# Fitting a helical minibinder to a Panacea domain

A tryptophan on one helix is the landmark of this site on the Panacea domain-containing protein of *Succinatimonas hippei*. Nearby, a loop presents another tryptophan and two phenylalanines.

Target sequence: MNARVLAHLIINFAVGQNRPVSNLMLQKLMYFCQLSYYRHENRRLITDCDFEAWFFGPVIRDVYIDYCMYGSNRIIFAPEEDAVLPDCVRRTLTVWLDRRPWEMVQVSHRDGGAWRTNYIEGQKNIIPDEDVRAEAVHYVDPI

Starting 63-residue binder: MASDYSKEELLEFAKNKLAELGIPPDAKIQAKVSKKVIKLAEKFSSLEELADQFIEDLFALEA

Predicted starting complex, target first:
């Protein structure tokens, strides 16, 4: 699906759980959904763009820009989408919505992960999808 | 209250929290964190909430 479609689905899912997310949390959740979908379905979830390596973890640039007007505030609205969250993605979101933003960033920074091996200070460089897929082989939702 | 800590304690806290992310922050990021953590300490009740908020605020400016 397109990155924006996934972002809208995540925002609306989070609001429905009474746990609205910030732009930071949204970006981390999109990354964990990509890992989870690779792990369980062996396919890309987000098919139209790649993550970039920013200091606080992986980011989809266009989605970041779409929600930058919220600043650090929680996002309370997105367009309704006809697409449906895959079951593994819904489980991943349910578990992560109870976690602190700090833990999300820390896990996205994991040693040997796709972000860590591609991060270059100040570059916001593309994370090759091959590296995201390689990280996903060992992906596990937090307990 | 996070405002009960000295400026030196808050700066040491922020430095240690950033080190937990596994990548040393550059001087630009450290300066922004130092400024943010002191200002945010007036608003938040715990160091844990402070840490969550300063990364959220810094991310909002990272574009």
């Amino acid at each position: 699906m397109n990155a924006r479609v996934l972002a809208h689905l995540i925002i609306n899912f989070a609001v429905g759980q009474n746990r609205p997310v910030s732009n930071l949390m949204l970006q981390k959740l999109m990354y964990f959904c990509q890992l989870s979908y690779y792990r369980h379905e062996n396919r890309r979830l987000i098919t139209d763009c790649d993550f970039e390596a920013w200091f606080f973890g992986p980011v989809i640039r266009d989605v970041y820009i779409d929600y930058c007007m919220y600043g650090s505030n929680r996002i309370i609205f997105a367009p309704e989408e006809d697409a449906v969250l895959p079951d593994c993605v819904r489980r991943t979101l349910t578990v992560w919505l109870d976690r602190r933003p700090w833990e999300m960033v820390q896990v996205s920074h994991r040693d040997g992960g796709a972000w860590r091996t591609n991060y270059i200070e100040g570059q916001k460089n593309i994370i090759p999808d091959e590296d995201v897929r390689a990280e996903a082989v060992h992906y596990v939702d937090p307990i | 209250m996070a405002s009960d800590y000295s400026k030196e304690e808050l700066l040491e806290f922020a430095k240690n929290k950033l080190a937990e992310l596994g990548i040393p922050p550059d001087a630009k990021i450290q300066a922004k964190v130092s400024k943010k953590v002191i200002k945010l300490a007036e608003k938040f009740s715990s160091l844990e909430e402070l840490a969550d908020q300063f990364i959220e605020d810094l991310f909002a400016l990272e574009a």

All structures and binding outcomes here were computed, and none was measured.

Initially, the binder's third helix laid Ile55, Leu58 and Phe59 against the target's Phe56, while its Asp52 formed a salt bridge with target Arg100. From the first helix, Leu21 reached target Trp102. Each trial mutated the best binder so far, called the working design.

## Pro25Tyr

In the presence of Pro25Tyr, predicted binding was diminished. The binder's loop proline had grazed target Phe55, whereas tyrosine found no steady partner, and nearby Ile23 lost the target's Trp115 and Tyr119. Proline restricts the backbone, so it may have helped shape this loop. The mutation was discarded.

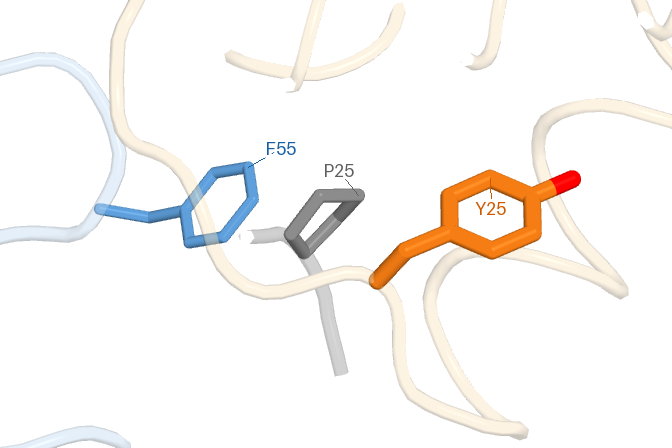
Pro25Tyr near target Phe55, with the old side chain gray, the new one orange and target residues blue. Dashes in these pictures mark polar contacts in a single prediction; only those that persist from model to model count as bonds in the text.

## Leu18Ile/Ile23Glu/Asp57Glu

When Leu18Ile/Ile23Glu/Asp57Glu was modeled, the complex was stabilized. The binder's Glu23 gave up isoleucine's packing against target Trp115, Arg116 and Tyr119 and, like Ile18, only brushed target Phe55. The longer Glu57 kept a hydrogen bond to target Ser72 and added packing there. Binder Asp26 also moved away from the like charge of target Glu121. No mutation could be credited alone, and all three entered the working design.

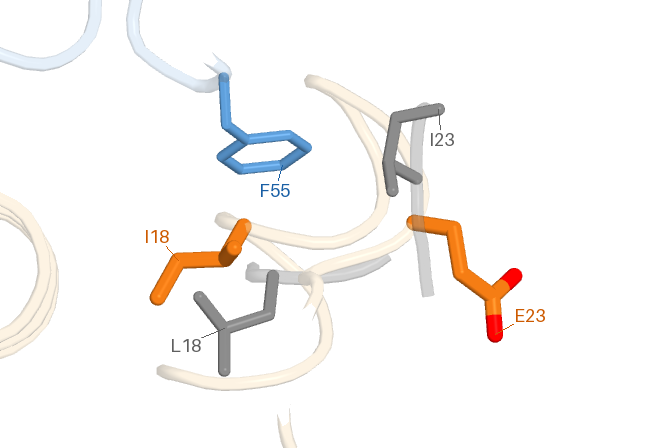
Ile23Glu and Leu18Ile near target Phe55, with the old binder laid onto the new pose.

## Lys17Arg/Ala27Lys/Phe54Leu

Introducing Lys17Arg/Ala27Lys/Phe54Leu raised the predicted affinity. Binder Arg17 still lay against target Trp102, a ring well suited to long cationic side chains, although lysine's backbone hydrogen bond disappeared. Lys27 gained a backbone hydrogen bond to target Glu121, while binder position 54 had no steady contact before or after. Binder Ile18 and Ile29 gained packing on the target's phenylalanines, suggesting a closer fit. All three mutations were carried forward.

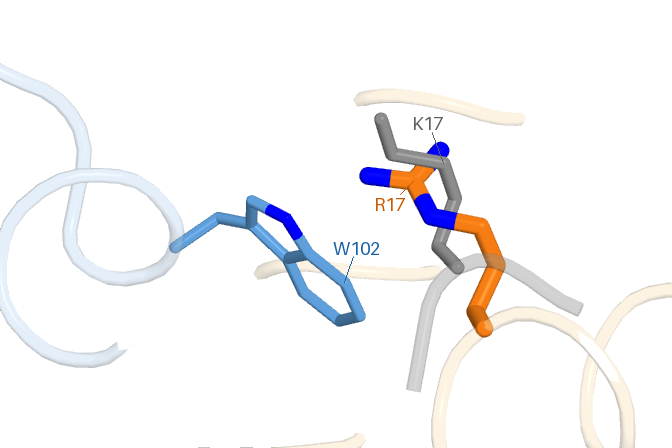
Lys17Arg beside target Trp102.

## Arg17Ser/Pro25Lys/Lys27Arg

Swapping in Arg17Ser/Pro25Lys/Lys27Arg left a weaker predicted binder. Ser17 still touched target Trp102, though serine offers a ring little surface. The backbone hydrogen bond to target Glu121 passed from binder position 27 to Lys25, and binder Glu57 lost its bond to target Ser72. The smaller side chain or a looser loop may have been responsible. The working design stood.

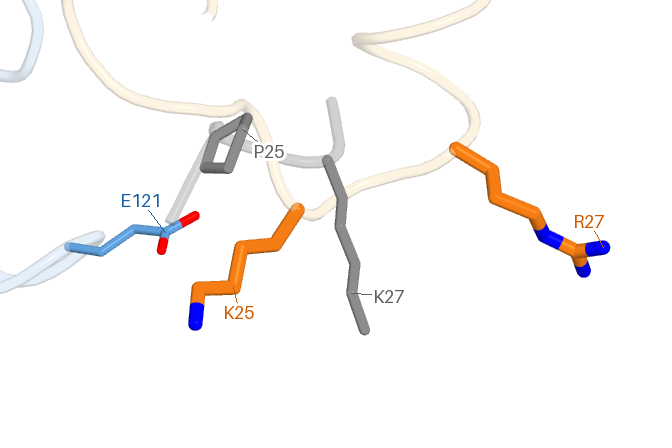
Pro25Lys and Lys27Arg near target Glu121, with the old binder laid onto the new pose.

## Lys27Ser/Ile55Val/Glu57Asp

In the Lys27Ser/Ile55Val/Glu57Asp variant, computed binding was weaker than in the working design. Binder Val55, one carbon smaller than isoleucine, kept target Leu24, Phe56 and Trp102 but missed Pro101, perhaps underfilling this hydrophobic hollow. Ser27 lost the bond to target Glu121, while Asp57 retained the one to target Ser72. None was kept.

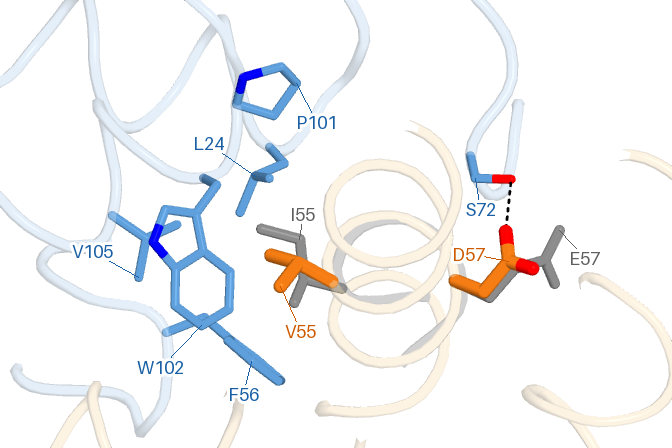
Ile55Val and Glu57Asp with target Leu24, Phe56, Ser72, Pro101 and Trp102.

## Leu21Lys/Asp52Tyr/Ala63Val

With Leu21Lys/Asp52Tyr/Ala63Val, predicted binding appeared greatly diminished, and no reliable complex emerged. Binder Leu21 had nestled among target Phe56, Trp102 and Val105, poor surroundings for a charge. Tyrosine could not reproduce Asp52's salt bridge to target Arg100, and valine added bulk where Ala63 had met target Tyr64. Any of these could have contributed, and all were dropped.

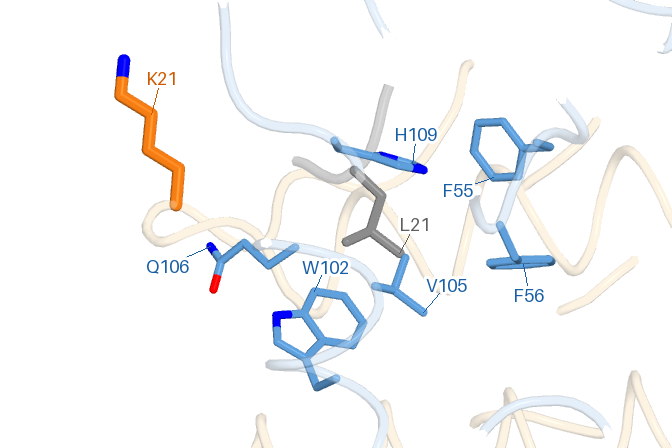
Leu21Lys near target Phe56, Trp102, Val105 and His109, with the variant laid onto the earlier pose.

## Asp26His/Glu48Gln/Glu56Asn

Modeling Asp26His/Glu48Gln/Glu56Asn strongly destabilized the complex. Binder Asn56 preserved the hydrogen bond to target Ser22 but lost glutamate's packing on target Leu24 and Pro101, probably through its shorter reach. Gln48 stayed against target Arg100 without a complementary charge. His26 removed a like-charge pairing with target Glu121, which had reappeared, but lost target Phe55. The set was rejected.

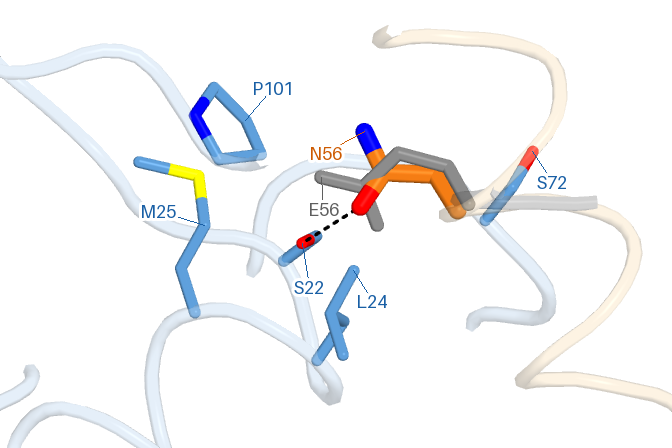
Glu56Asn beside target Ser22, Leu24 and Pro101.

## Ile18Met/Phe59Leu/Glu62Asp

Introducing Ile18Met/Phe59Leu/Glu62Asp sharply lowered predicted affinity, leaving no dependable pose. The binder's Phe59 had filled a pocket lined by target Asn23, Leu24, Gln27, Phe56, Val59 and Tyr64, which leucine would probably fill less well. Shortening Glu62 may have broken its hydrogen bond to the backbone of target Phe55, and flexible methionine replaced an isoleucine resting on both target phenylalanines. None was retained.

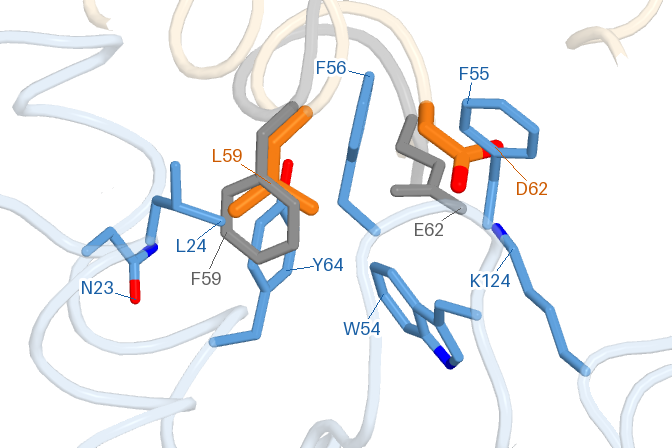
Phe59Leu and Glu62Asp with target Leu24, Trp54, Phe55, Phe56, Tyr64 and Lys124.

## Pro25Tyr

Swapping Pro25Tyr into the updated working design gave a weaker predicted binder. Proline had lightly touched target Phe55 and Glu121, whereas tyrosine only skimmed the latter. Such small contact changes explain little, but a second loss fitted the idea of a structural role for the binder's proline, which stayed.

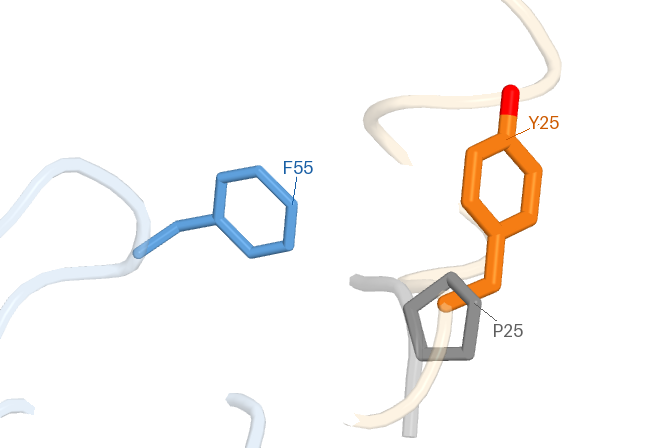
Pro25Tyr near target Phe55.

## Ala51Thr/Ile55Met/Glu62Val

In the Ala51Thr/Ile55Met/Glu62Val variant, modeled binding was far weaker. Binder Thr51 still met target Trp102, and Met55 traded target Pro101 for Val105. Val62 kept target Trp54 but, lacking a polar side chain, lost the hydrogen bond to the backbone of target Phe55. Threonine and valine also favor helices less than the residues they replaced, a possible further cost. The set was discarded.

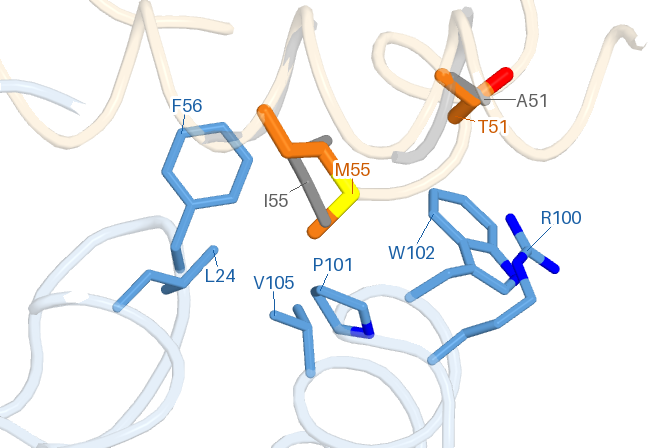
Ile55Met and Ala51Thr with target Leu24, Phe56, Pro101, Trp102 and Val105.

## Leu40Asn

In the presence of Leu40Asn, computed binding appeared enhanced. Neither residue, on the binder's second helix, steadily touched the target. Binder Leu21 gained packing on target His109, but Ile18, Asp26 and Ile29 each lost contact elsewhere. These shifts did not explain the gain, which was presumably indirect. Asn40 joined the working design.

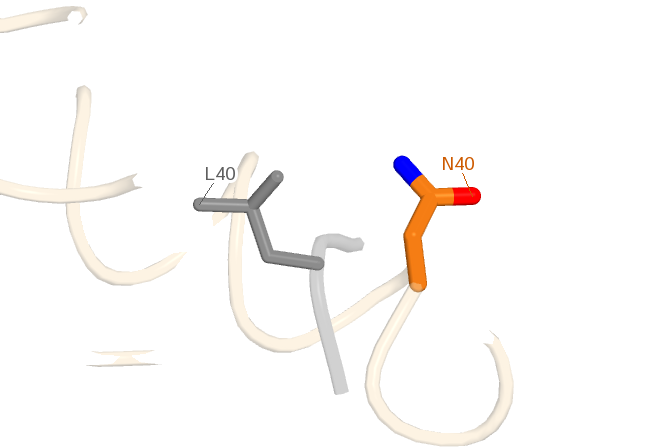
Leu40Asn, with the old binder laid onto the new pose and no target residue near enough to draw.

## Glu23Lys/Glu56Leu/Leu58Ser

When Glu23Lys/Glu56Leu/Leu58Ser was modeled, the complex was greatly destabilized, despite a new salt bridge from binder Lys23 to target Glu121. Leu56 kept the packing on target Leu24 and Pro101 but could not hydrogen-bond to Ser22. Ser58 still touched target Phe56, though with a small polar group in place of leucine's hydrocarbon. These changes plausibly outweighed the bridge, and none was kept.

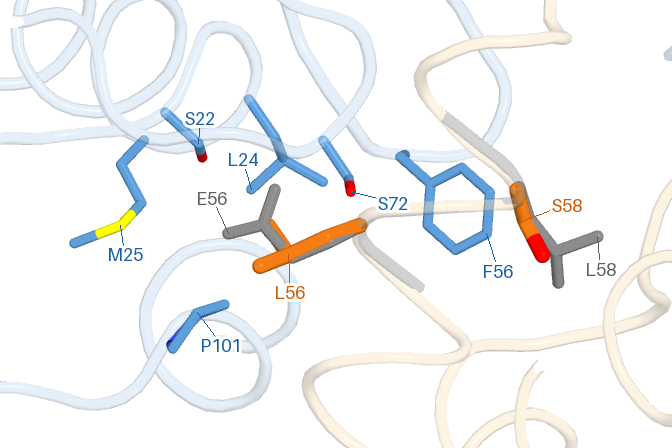
Glu56Leu and Leu58Ser with target Ser22, Leu24, Phe56 and Pro101.

## Gly22Arg/Glu23Asp/Pro25Lys

Introducing Gly22Arg/Glu23Asp/Pro25Lys markedly lowered the expected affinity. Binder Pro25 had by now settled against target Phe55 and Glu121, but neither Lys25 nor Asp23 held a steady contact, and Arg22 merely grazed Glu121. Removing both glycine and proline may have reshaped the binder's loop. The working design was unchanged.

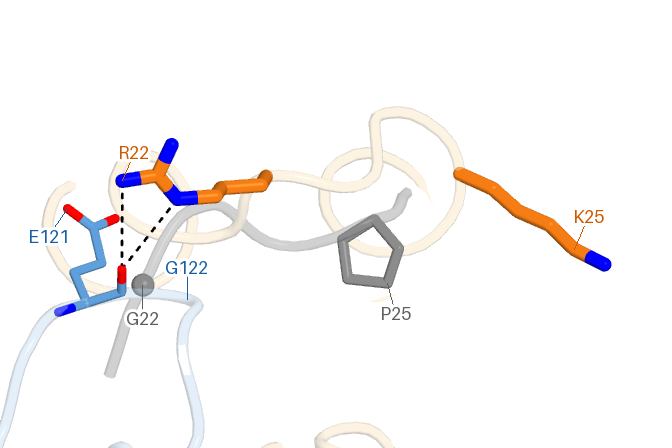
Gly22Arg and Pro25Lys near target Glu121 and Gly122, with the old binder laid onto the new pose.

## Leu58Trp

Swapping in Leu58Trp left a weaker predicted binder. Tryptophan packed on target Phe56 as leucine had, but binder Glu62, one helical turn away, lost its packing and hydrogen bond with target Phe55. The bulky ring may have displaced this neighbor, and new contacts elsewhere did not compensate. Leucine was retained.

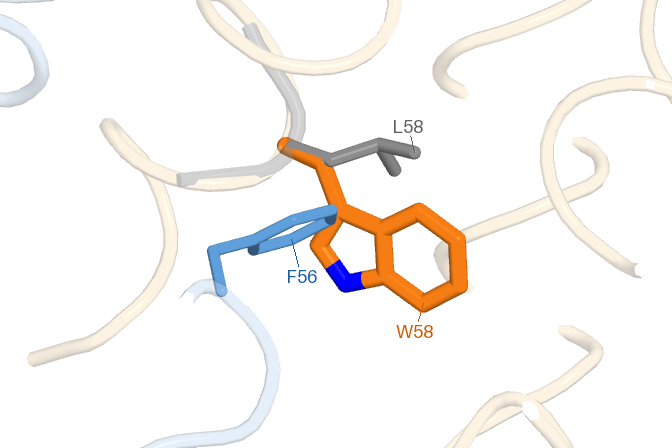
Leu58Trp against target Phe56.

## Ser46Arg/Glu56Phe/Glu62Gln

In the Ser46Arg/Glu56Phe/Glu62Gln variant, predicted binding was much weaker. The binder's new phenylalanine spread onto target Met25 and Ser72 but forfeited the hydrogen bond to Ser22. Gln62 lost the bond to the backbone of target Phe55, and binder position 46 remained out of contact. Broader packing apparently could not replace these polar links, and the mutations were dropped.

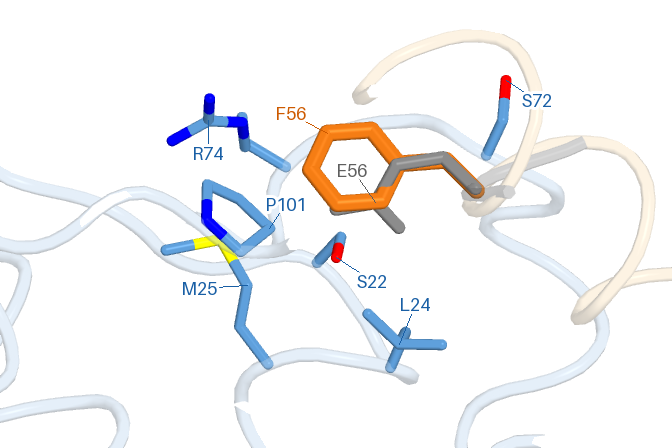
Glu56Phe with target Ser22, Leu24, Met25, Ser72 and Pro101.

## Gly22Ala/Ser46Lys/Ile55Lys

With Gly22Ala/Ser46Lys/Ile55Lys, modeled binding appeared severely diminished, and no trustworthy pose was found. Binder Gly22 had scarcely touched target Phe55, and Ser46 had no steady partner. The likeliest cause was therefore Ile55Lys, which would bury a charge among target Leu24, Phe56, Pro101 and Trp102, although it was not tested alone. All three were rejected.

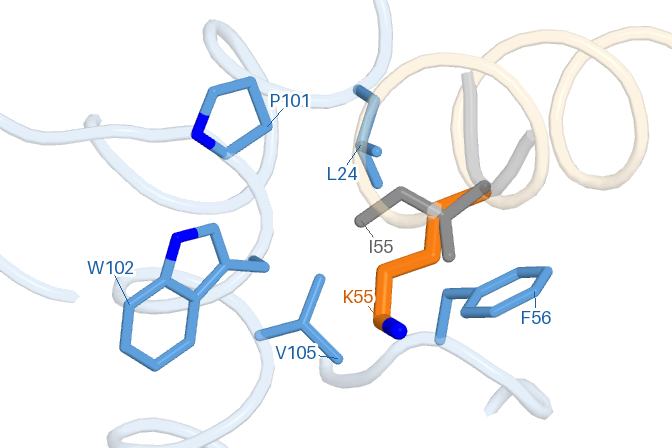
Ile55Lys with target Leu24, Phe56, Pro101, Trp102 and Val105.

## The resulting design

The best design carried Lys17Arg/Leu18Ile/Ile23Glu/Ala27Lys/Leu40Asn/Phe54Leu/Asp57Glu. Its interface was modeled with confidence, and its predicted binding was far better than at the start.

Final sequence: MASDYSKEELLEFAKNRIAELGEPPDKKIQAKVSKKVIKNAEKFSSLEELADQLIEELFALEA

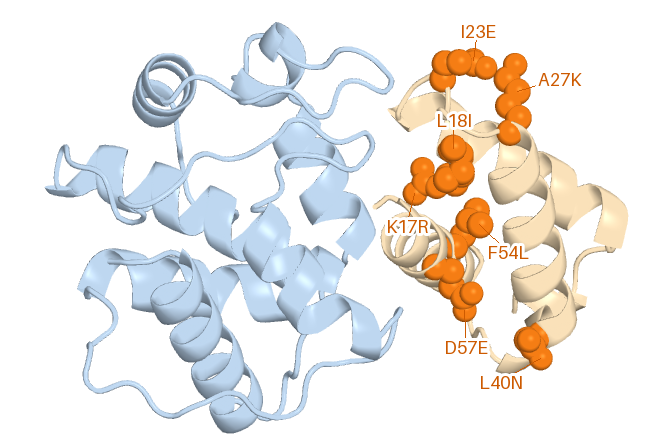
The final complex, with the target pale blue, the binder pale orange and side chains that differ from the start as orange spheres.

## What the target wants

The predictions favored a closely fitted hydrophobic core. On the binder, this meant leucine at 21 and isoleucine at 55 against target Phe56 and Trp102, a medium-sized leucine at 58, and an aromatic ring at 59 beside target Tyr64.

Around that core, they favored acidic residues of the appropriate length: binder Asp52 for target Arg100, Glu56 for both target Ser22 and the Leu24/Pro101 surface, and Glu62 for the backbone of target Phe55. The gains came outside these positions, at the rim or away from the interface.

The modeled results argued against charges in the core, shrinking its side chains, enlarging Leu58, replacing the binder's Pro25, or trading hydrogen bonds for extra packing. Only the preferences at binder positions 25, 40 and 58 were tested singly; the rest were inferred from grouped mutations.